The starting design is a 63-residue minibinder that rests its first and third helices against a PLAT domain-containing protein from Planctomycetota.

Target: MTKESAICIRLISDSDHFDLGDTLSGEFFVDTEDPGSIRAVEISVLWYTEGKGEEDLDVHFFKRIGNDNGDFVDMRQSQGFSTALPTSPLSYDGVIVKIHWCVRIRVFLKGGRDFSSERSFWLGRVPRGQAVEAQQDCSADDAEQQH

Starting binder: NALETLLYLIYKKYKKIKKDNDDDDDDVDSVLNLLYYYYKKNKKNDDPETALKVADIAEKQLQ

Predicted structure:
């Protein structure tokens, strides 16, 4: 009956693991019945920490695609992004701290709503032996919180 | 440097753990010296695998 909008993110790689200095390339689109409601989209490649205390977070790559000047971009069509990855911080699954890397897509709607989706990836260590074909990752609109 | 960043982030979270437990400041100072030792000993090894192994060793020393 009612279909929620979704953000579909695809990394152009055979795996979700990357070496330092690799180029991260990807595509996304917004699966929506109302593309005209989209005011802007932001693409971020970022890392953040998990553990006690405040979250550390830093944005490595940022791009905004907006309709601010009346130009329309149909976000149902695939949008590309690409950035060279840095040499630090590494992804890390520690006991005291965890360090996560992701691509985050944030969609801003007319009327002040926004929603987002993330695609996690690993920077710096190639794990043993899982052949995983590239897979489209689509998430429904579920984030209404504003900060 | 990948190792330096890892050890710094470990230190930040460890310091918060000790502060929440109201532990002795000397323990925090000793940890900083230990992490600096690991950094100095390994700073020429820019290899990610080495950095992750050193970070794991440091975390185990703090546990």
């Amino acid at each position: 009956m009612t279909k929620e909008s979704a953000i579909c993110i695809r990394l152009i790689s055979d795996s979700d693991h990357f070496d330092l200095g690799d180029t991260l390339s990807g595509e996304f689109f917004v699966d929506t019945e109302d593309p005209g409601s989209i005011r802007a989209v932001e693409i971020s490649v970022l890392w953040y920490t998990e553990g006690k205390g405040e979250e550390d977070l830093d944005v490595h790559f940022f791009k905004r695609i907006g309709n601010d000047n009346g130009d329309f971009v149909d976000m149902r069509q695939s949008q590309g992004f690409s950035t060279a990855l840095p040499t630090s911080p590494l992804s890390y699954d520690g006991v005291i701290v965890k360090i996560h890397w992701c691509v985050r897509i944030r969609v801003f709607l007319k009327g002040g709503r926004d929603f987002s989706s993330e695609r996690s990836f690993w920077l710096g260590r190639v794990p043993r032996g899982q052949a995983v074909e590239a897979q489209q990752d689509c998430s429904a609109d579920d984030a209404e919180q504003q900060h | 440097n990948a190792l330096e960043t890892l050890l710094y982030l470990i230190y930040k979270k460890y310091k918060k753990i000790k502060k929440d437990n109201d532990d002795d400041d000397d323990d925090v100072d000793s940890v900083l010296n230990l992490l600096y030792y690991y950094y100095k000993k390994n700073k020429k090894n820019d290899d990610p695998e080495t950095a992750l192994k050193v970070a794991d060793i440091a975390e185990k020393q703090l546990q």

Helix 1 runs from target L90, across the strand residues W47, T49 and D56, to the loop around K52. Helix 3 follows the target's L90–V97 loop. All structures and binding outcomes here are computed, not measured.

## Candidate 1

The replacements are L to F at positions 9 and 34. L9 touches target W47, T49, D56 and I99; L34 has no steady contact. This variant is predicted to bind more strongly than the start, and becomes the template. F9 trades target I99 for V97, while F34 stays off the interface. The larger ring may fill the site better, though neither replacement is tested alone.

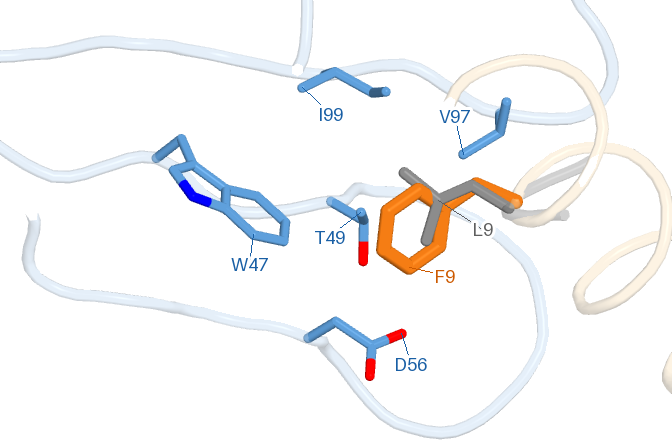
L to F at position 9 beside target W47, T49 and V97, with the old side chain gray, the new orange and target residues blue. Throughout, dashed lines are the polar contacts of just the one model drawn; some don't hold up in repeat predictions, and the text doesn't count them.

## Candidate 2

Next come L to R at position 6 and L to F at 52. Both leucines touch target Y92, and L52 also meets L90 and R125. With these, the binder is predicted to hold far less firmly, and finds no reliable pose. Burying arginine's charge is a plausible cause.

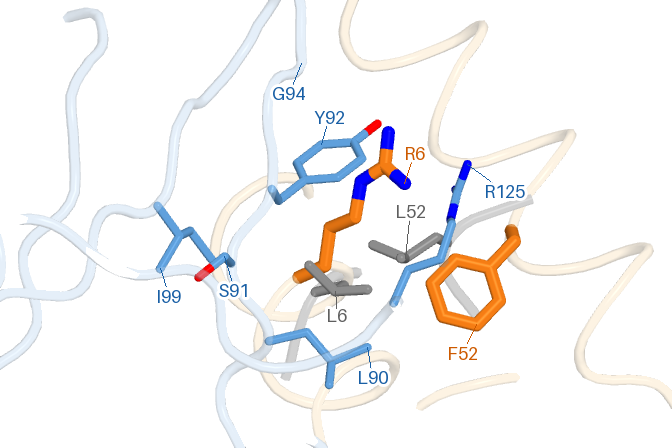
R6 and F52 overlaid on the template's pose, near target L90 and Y92.

## Candidate 3

Here K goes to R at position 13 and K to Y at 16. K13 hydrogen-bonds to the backbone of target K52 and E54; K16 lies against K52 and G53. Honestly, the prediction looks like a big step backward. R13 adds bonds to target T49, G53 and D56, and Y16 keeps its neighbours, but binder residues 10, 13 and 14 all lose target I96. That lost packing may outweigh the new bonds.

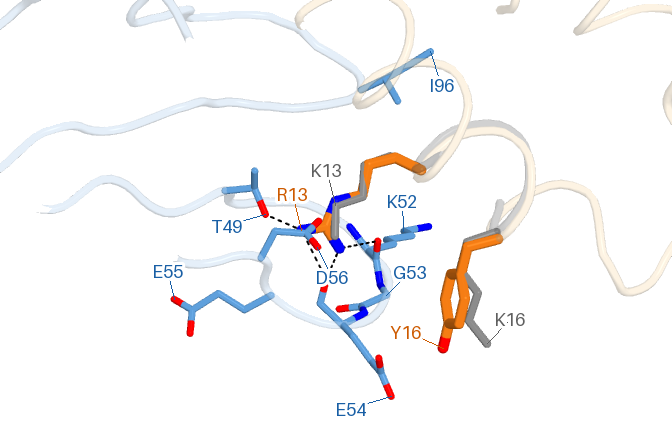
K to R at 13 and K to Y at 16, by target K52, D56 and I96.

## Candidate 4

This pairs D to E at position 20 with E to M at 59. D20 forms a salt bridge with target K52; E59 hydrogen-bonds to target Y92 and the V95–V97 backbone. The result is a far looser predicted binder, with no dependable placement. Methionine probably cannot replace the carboxylate's bonds.

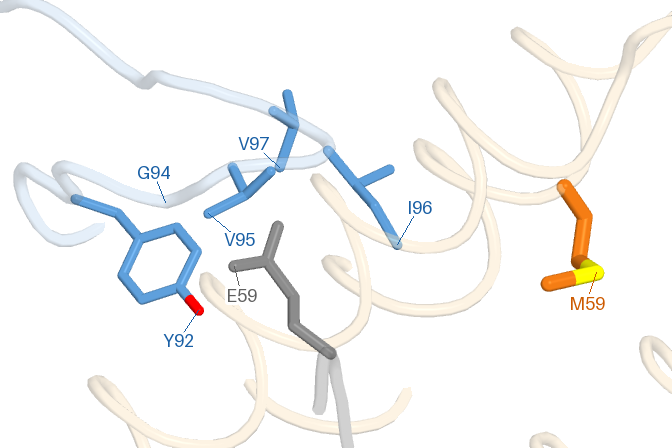
E to M at 59 overlaid on the template's pose, by target Y92 and V95–V97.

## Candidate 5

The replacements are D to L at position 56 and E to I at 59, both hydrogen-bonded to target Y92 in the template. Swap these in and the binder ends up far weaker by prediction, its pose unresolved. Hydrocarbon side chains would leave the loop's polar groups without partners.

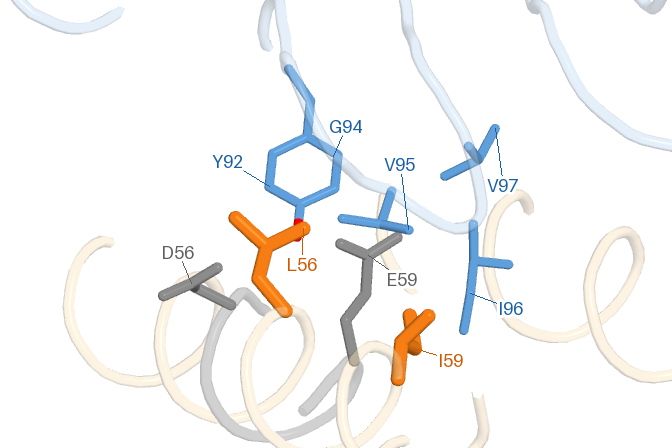
L56 and I59 overlaid on the template's pose, by target Y92 and I96.

## Candidate 6

Now K goes to E at position 13 and L to V at 62; both old residues touch target I96. Against the template, this loses heavily on predicted binding. V62 only grazes I96, and binder I10 and Y14 lose it. E13 still bonds to the loop backbone, but its charge may sit badly near acidic target E54 and D56.

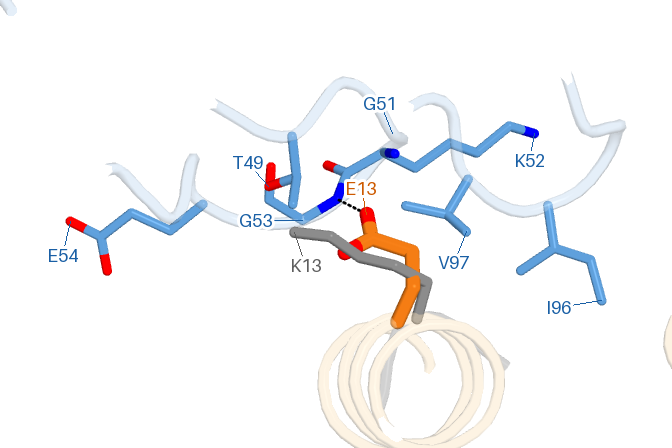
K to E at 13, beside target K52, G53 and E54.

## Candidate 7

This takes A to Q at position 2, against target L90, and F back to L at 9, over target W47, T49, D56 and V97. The variant is expected to show weaker binding than the template. Q2 gains hydrogen bonds to target S88 and L90, but L9 exchanges W47 and V97 for I99, and binder T5 loses target P89. This fits a preference for the ring.

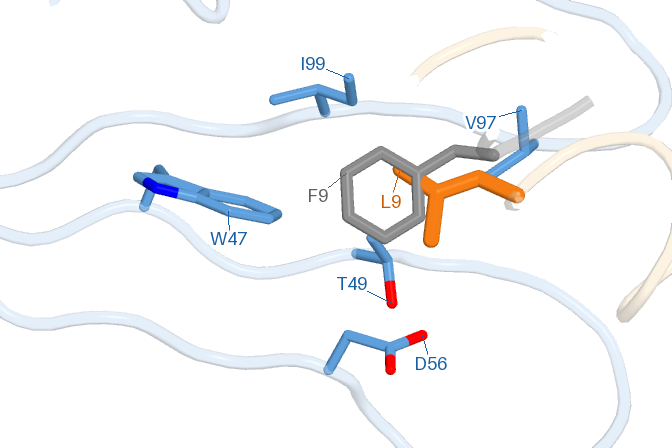
F to L at 9, near target W47, V97 and I99.

## Candidate 8

Here F goes to N at position 9 and K to E at 13, neighbours that both touch target V97. With these, the modelled grip is far weaker, and no trustworthy pose emerges. Losing the ring while reversing a charge probably undermines helix 1.

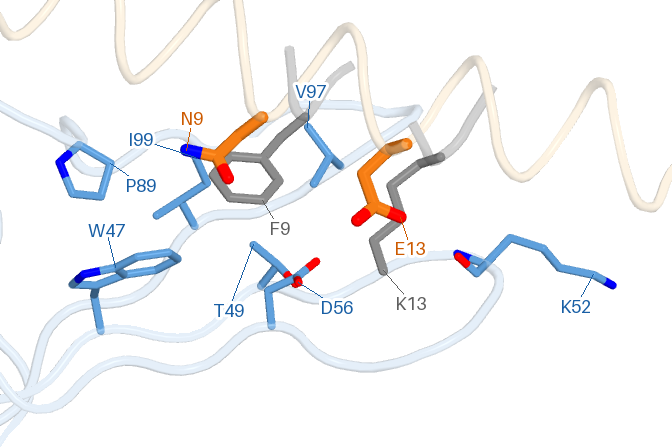
N9 and E13 overlaid on the template's pose, by target W47, K52 and D56.

## Candidate 9

The replacements are L to V at position 6, against target Y92, and K to A at 12, salt-bridged to target D56. In the model, this looks like a major setback. V6 touches both target L90 and Y92, but A12 reaches nothing and binder I10 loses target I96. The missing salt bridge may contribute.

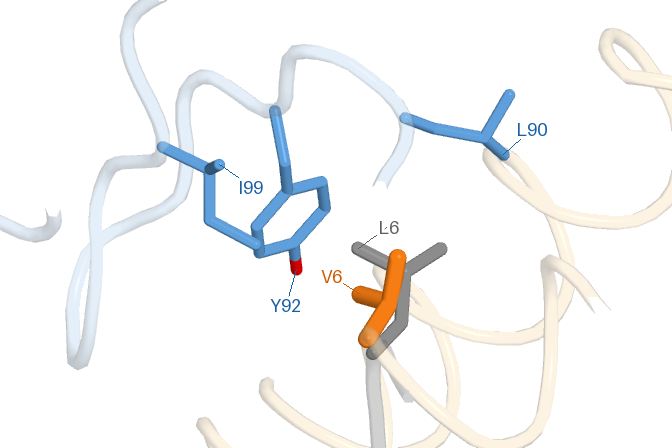
L to V at 6, beside target L90 and Y92.

## Candidate 10

Next are F to M at position 9, over target W47, T49, D56 and V97, and L to P at 62, against target I96. The resulting binder is expected to be much looser. M9 touches only target W47 and I99, while P62 and binder I10 leave I96. Proline may also disturb the helix end.

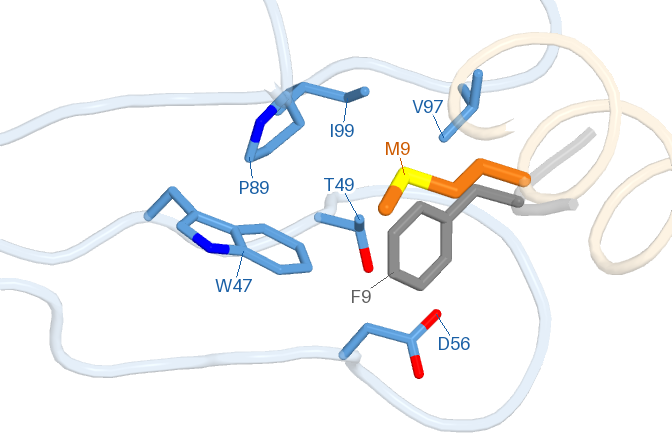
F to M at 9, near target W47 and I99.

## Candidate 11

This pairs K to Q at position 16, against target K52 and G53, with L to Y at 52, against target L90, Y92 and R125. Swap these in and the predicted binding is stronger, so this becomes the template. Q16 keeps the same contacts. Y52 gives up R125 but packs against target L90, S91, Y92 and W122, hydrogen-bonding to W122 and the S91 backbone. A ring with a polar tip seems to suit this spot, though Q16 may also help.

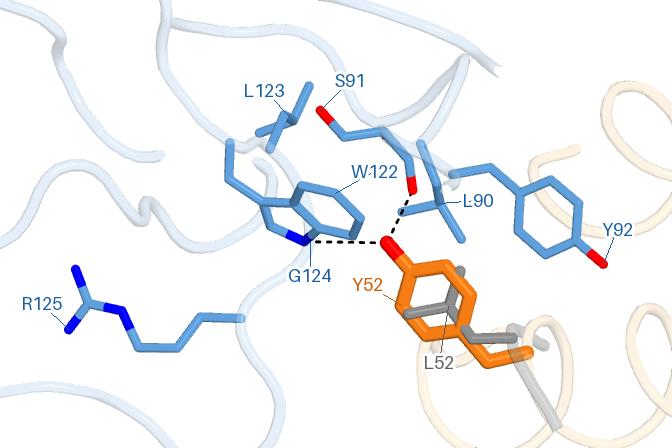
L to Y at 52, among target L90, S91, Y92 and W122.

## Candidate 12

Now Y goes to N at position 52, bonded to target S91 and W122, and Q to Y at 61, which has no steady contact. Against the new template, this loses on computed binding. N52 merely brushes target L90–Y92, and Y61 stays clear. Asparagine is presumably too short to stand in for tyrosine.

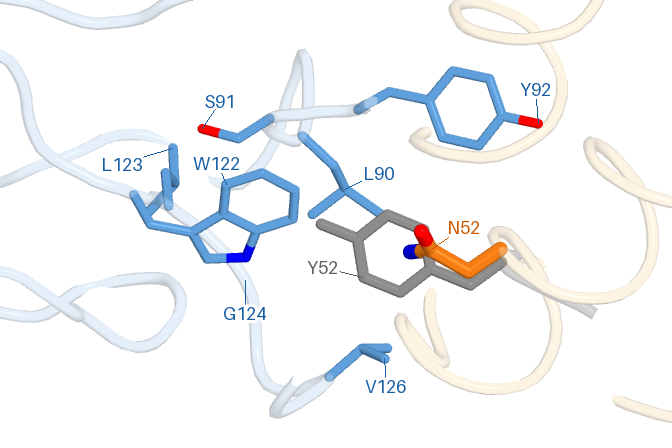
Y to N at 52, near target S91, Y92 and W122.

## Candidate 13

The replacements are A to M at position 2, against target L90, and D to G at 22, in a loop off the interface. Binding is predicted to be on par with the template, which is kept. M2 adds target L20 and binder T5 bonds to target S88, but these peripheral contacts seem to count for little.

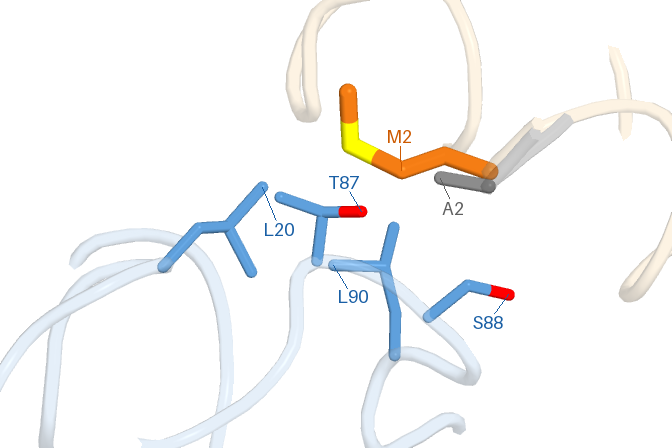
A to M at 2, by target L20 and L90.

## Candidate 14

Here A goes to Y at position 55 and E to I at 59; both old residues press against target Y92. With these, the binder is expected to hold far less firmly, and has no convincing pose. Tyrosine may crowd the loop just as isoleucine strips away its hydrogen bonds.

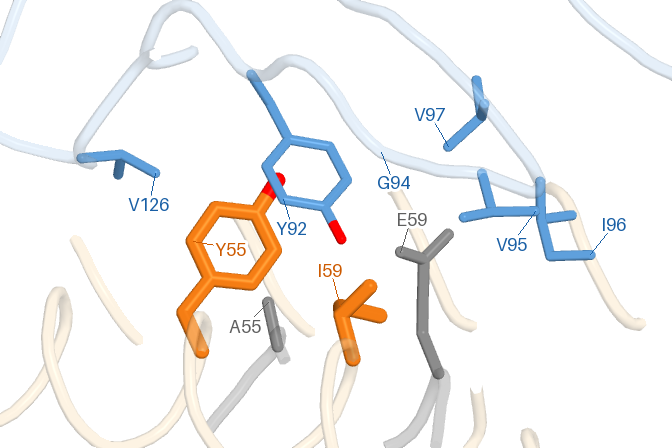
A to Y at 55 and E to I at 59, by target Y92 and V95–V97.

## Candidate 15

This combines D to E at position 20, paired with target K52, and E to Y at 59, bonded to the target's V95–V97 backbone. The prediction looks like a steep decline, with the placement uncertain. One hydroxyl probably cannot do a carboxylate's work, although E20 may share the blame.

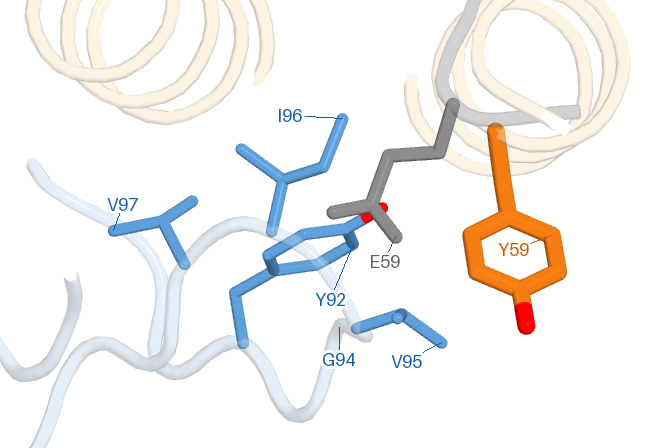
E to Y at 59 overlaid on the template's pose, by target Y92 and V95–V97.

## Candidate 16

Next are I to Q at position 10, against target Y92 and I96, and K to V at 13, bonded to the target's K52 loop. The result is a looser predicted binder. Q10 makes only glancing contact, and V13 keeps the packing but loses the hydrogen bonds. Either loss could account for it.

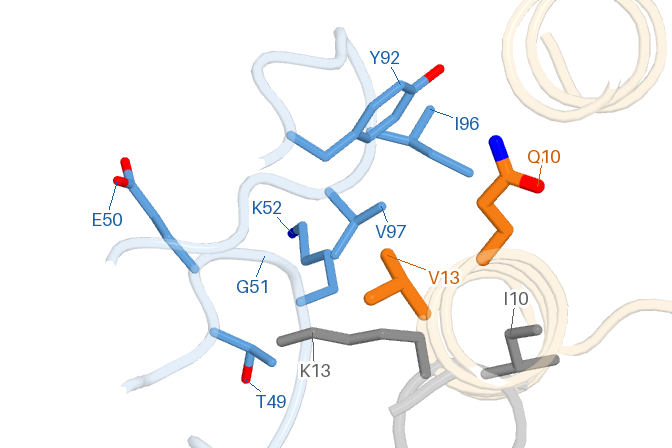
I to Q at 10 and K to V at 13, by target K52, Y92 and I96.

## Candidate 17

The replacements are T to N at position 5, against target P89, and A to M at 55, against target Y92. Swap these in and the modelled binding ends up much weaker. N5 just skims target S88, and M55 loses the backbone hydrogen bond to Y92. Binder K13 takes over K12's salt bridge and I10 loses target I96, suggesting that the binder shifts.

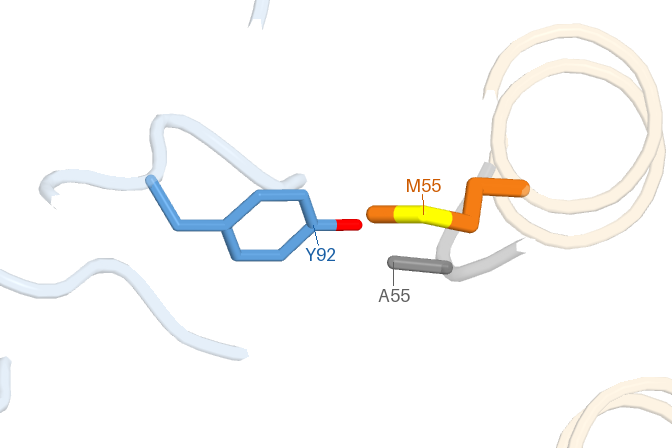
A to M at 55, beside target Y92.

## What the target wants

The best design is candidate 11, carrying F9, Q16, F34 and Y52, with a confidently modelled interface and far stronger predicted binding than the start.

Final binder: NALETLLYFIYKKYKQIKKDNDDDDDDVDSVLNFLYYYYKKNKKNDDPETAYKVADIAEKQLQ

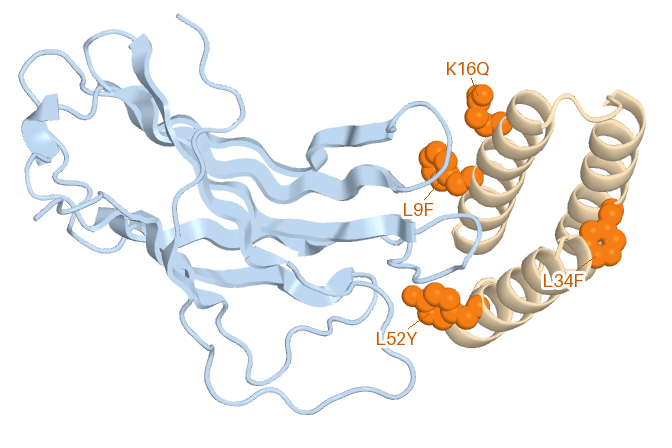
The final complex, target pale blue and binder pale orange, with side chains that differ from the start as orange spheres.

Because replacements come in pairs, each position's role is inferred. The predictions favor phenylalanine at binder position 9, over target W47 and V97, and tyrosine at 52, reaching target S91 and W122. They favor glutamate at 59, facing the target's V95–V97 backbone, and lysines at 12 and 13, for target D56 and the K52 loop. Hydrophobic binder residues at 6, 10 and 62 should cover target Y92 and I96, with a small alanine at 55.

They disfavor removing the carboxylate at binder position 59, adding bulk at 55, placing an acid at 13, and accepting extra hydrogen bonds at the cost of packing against target I96.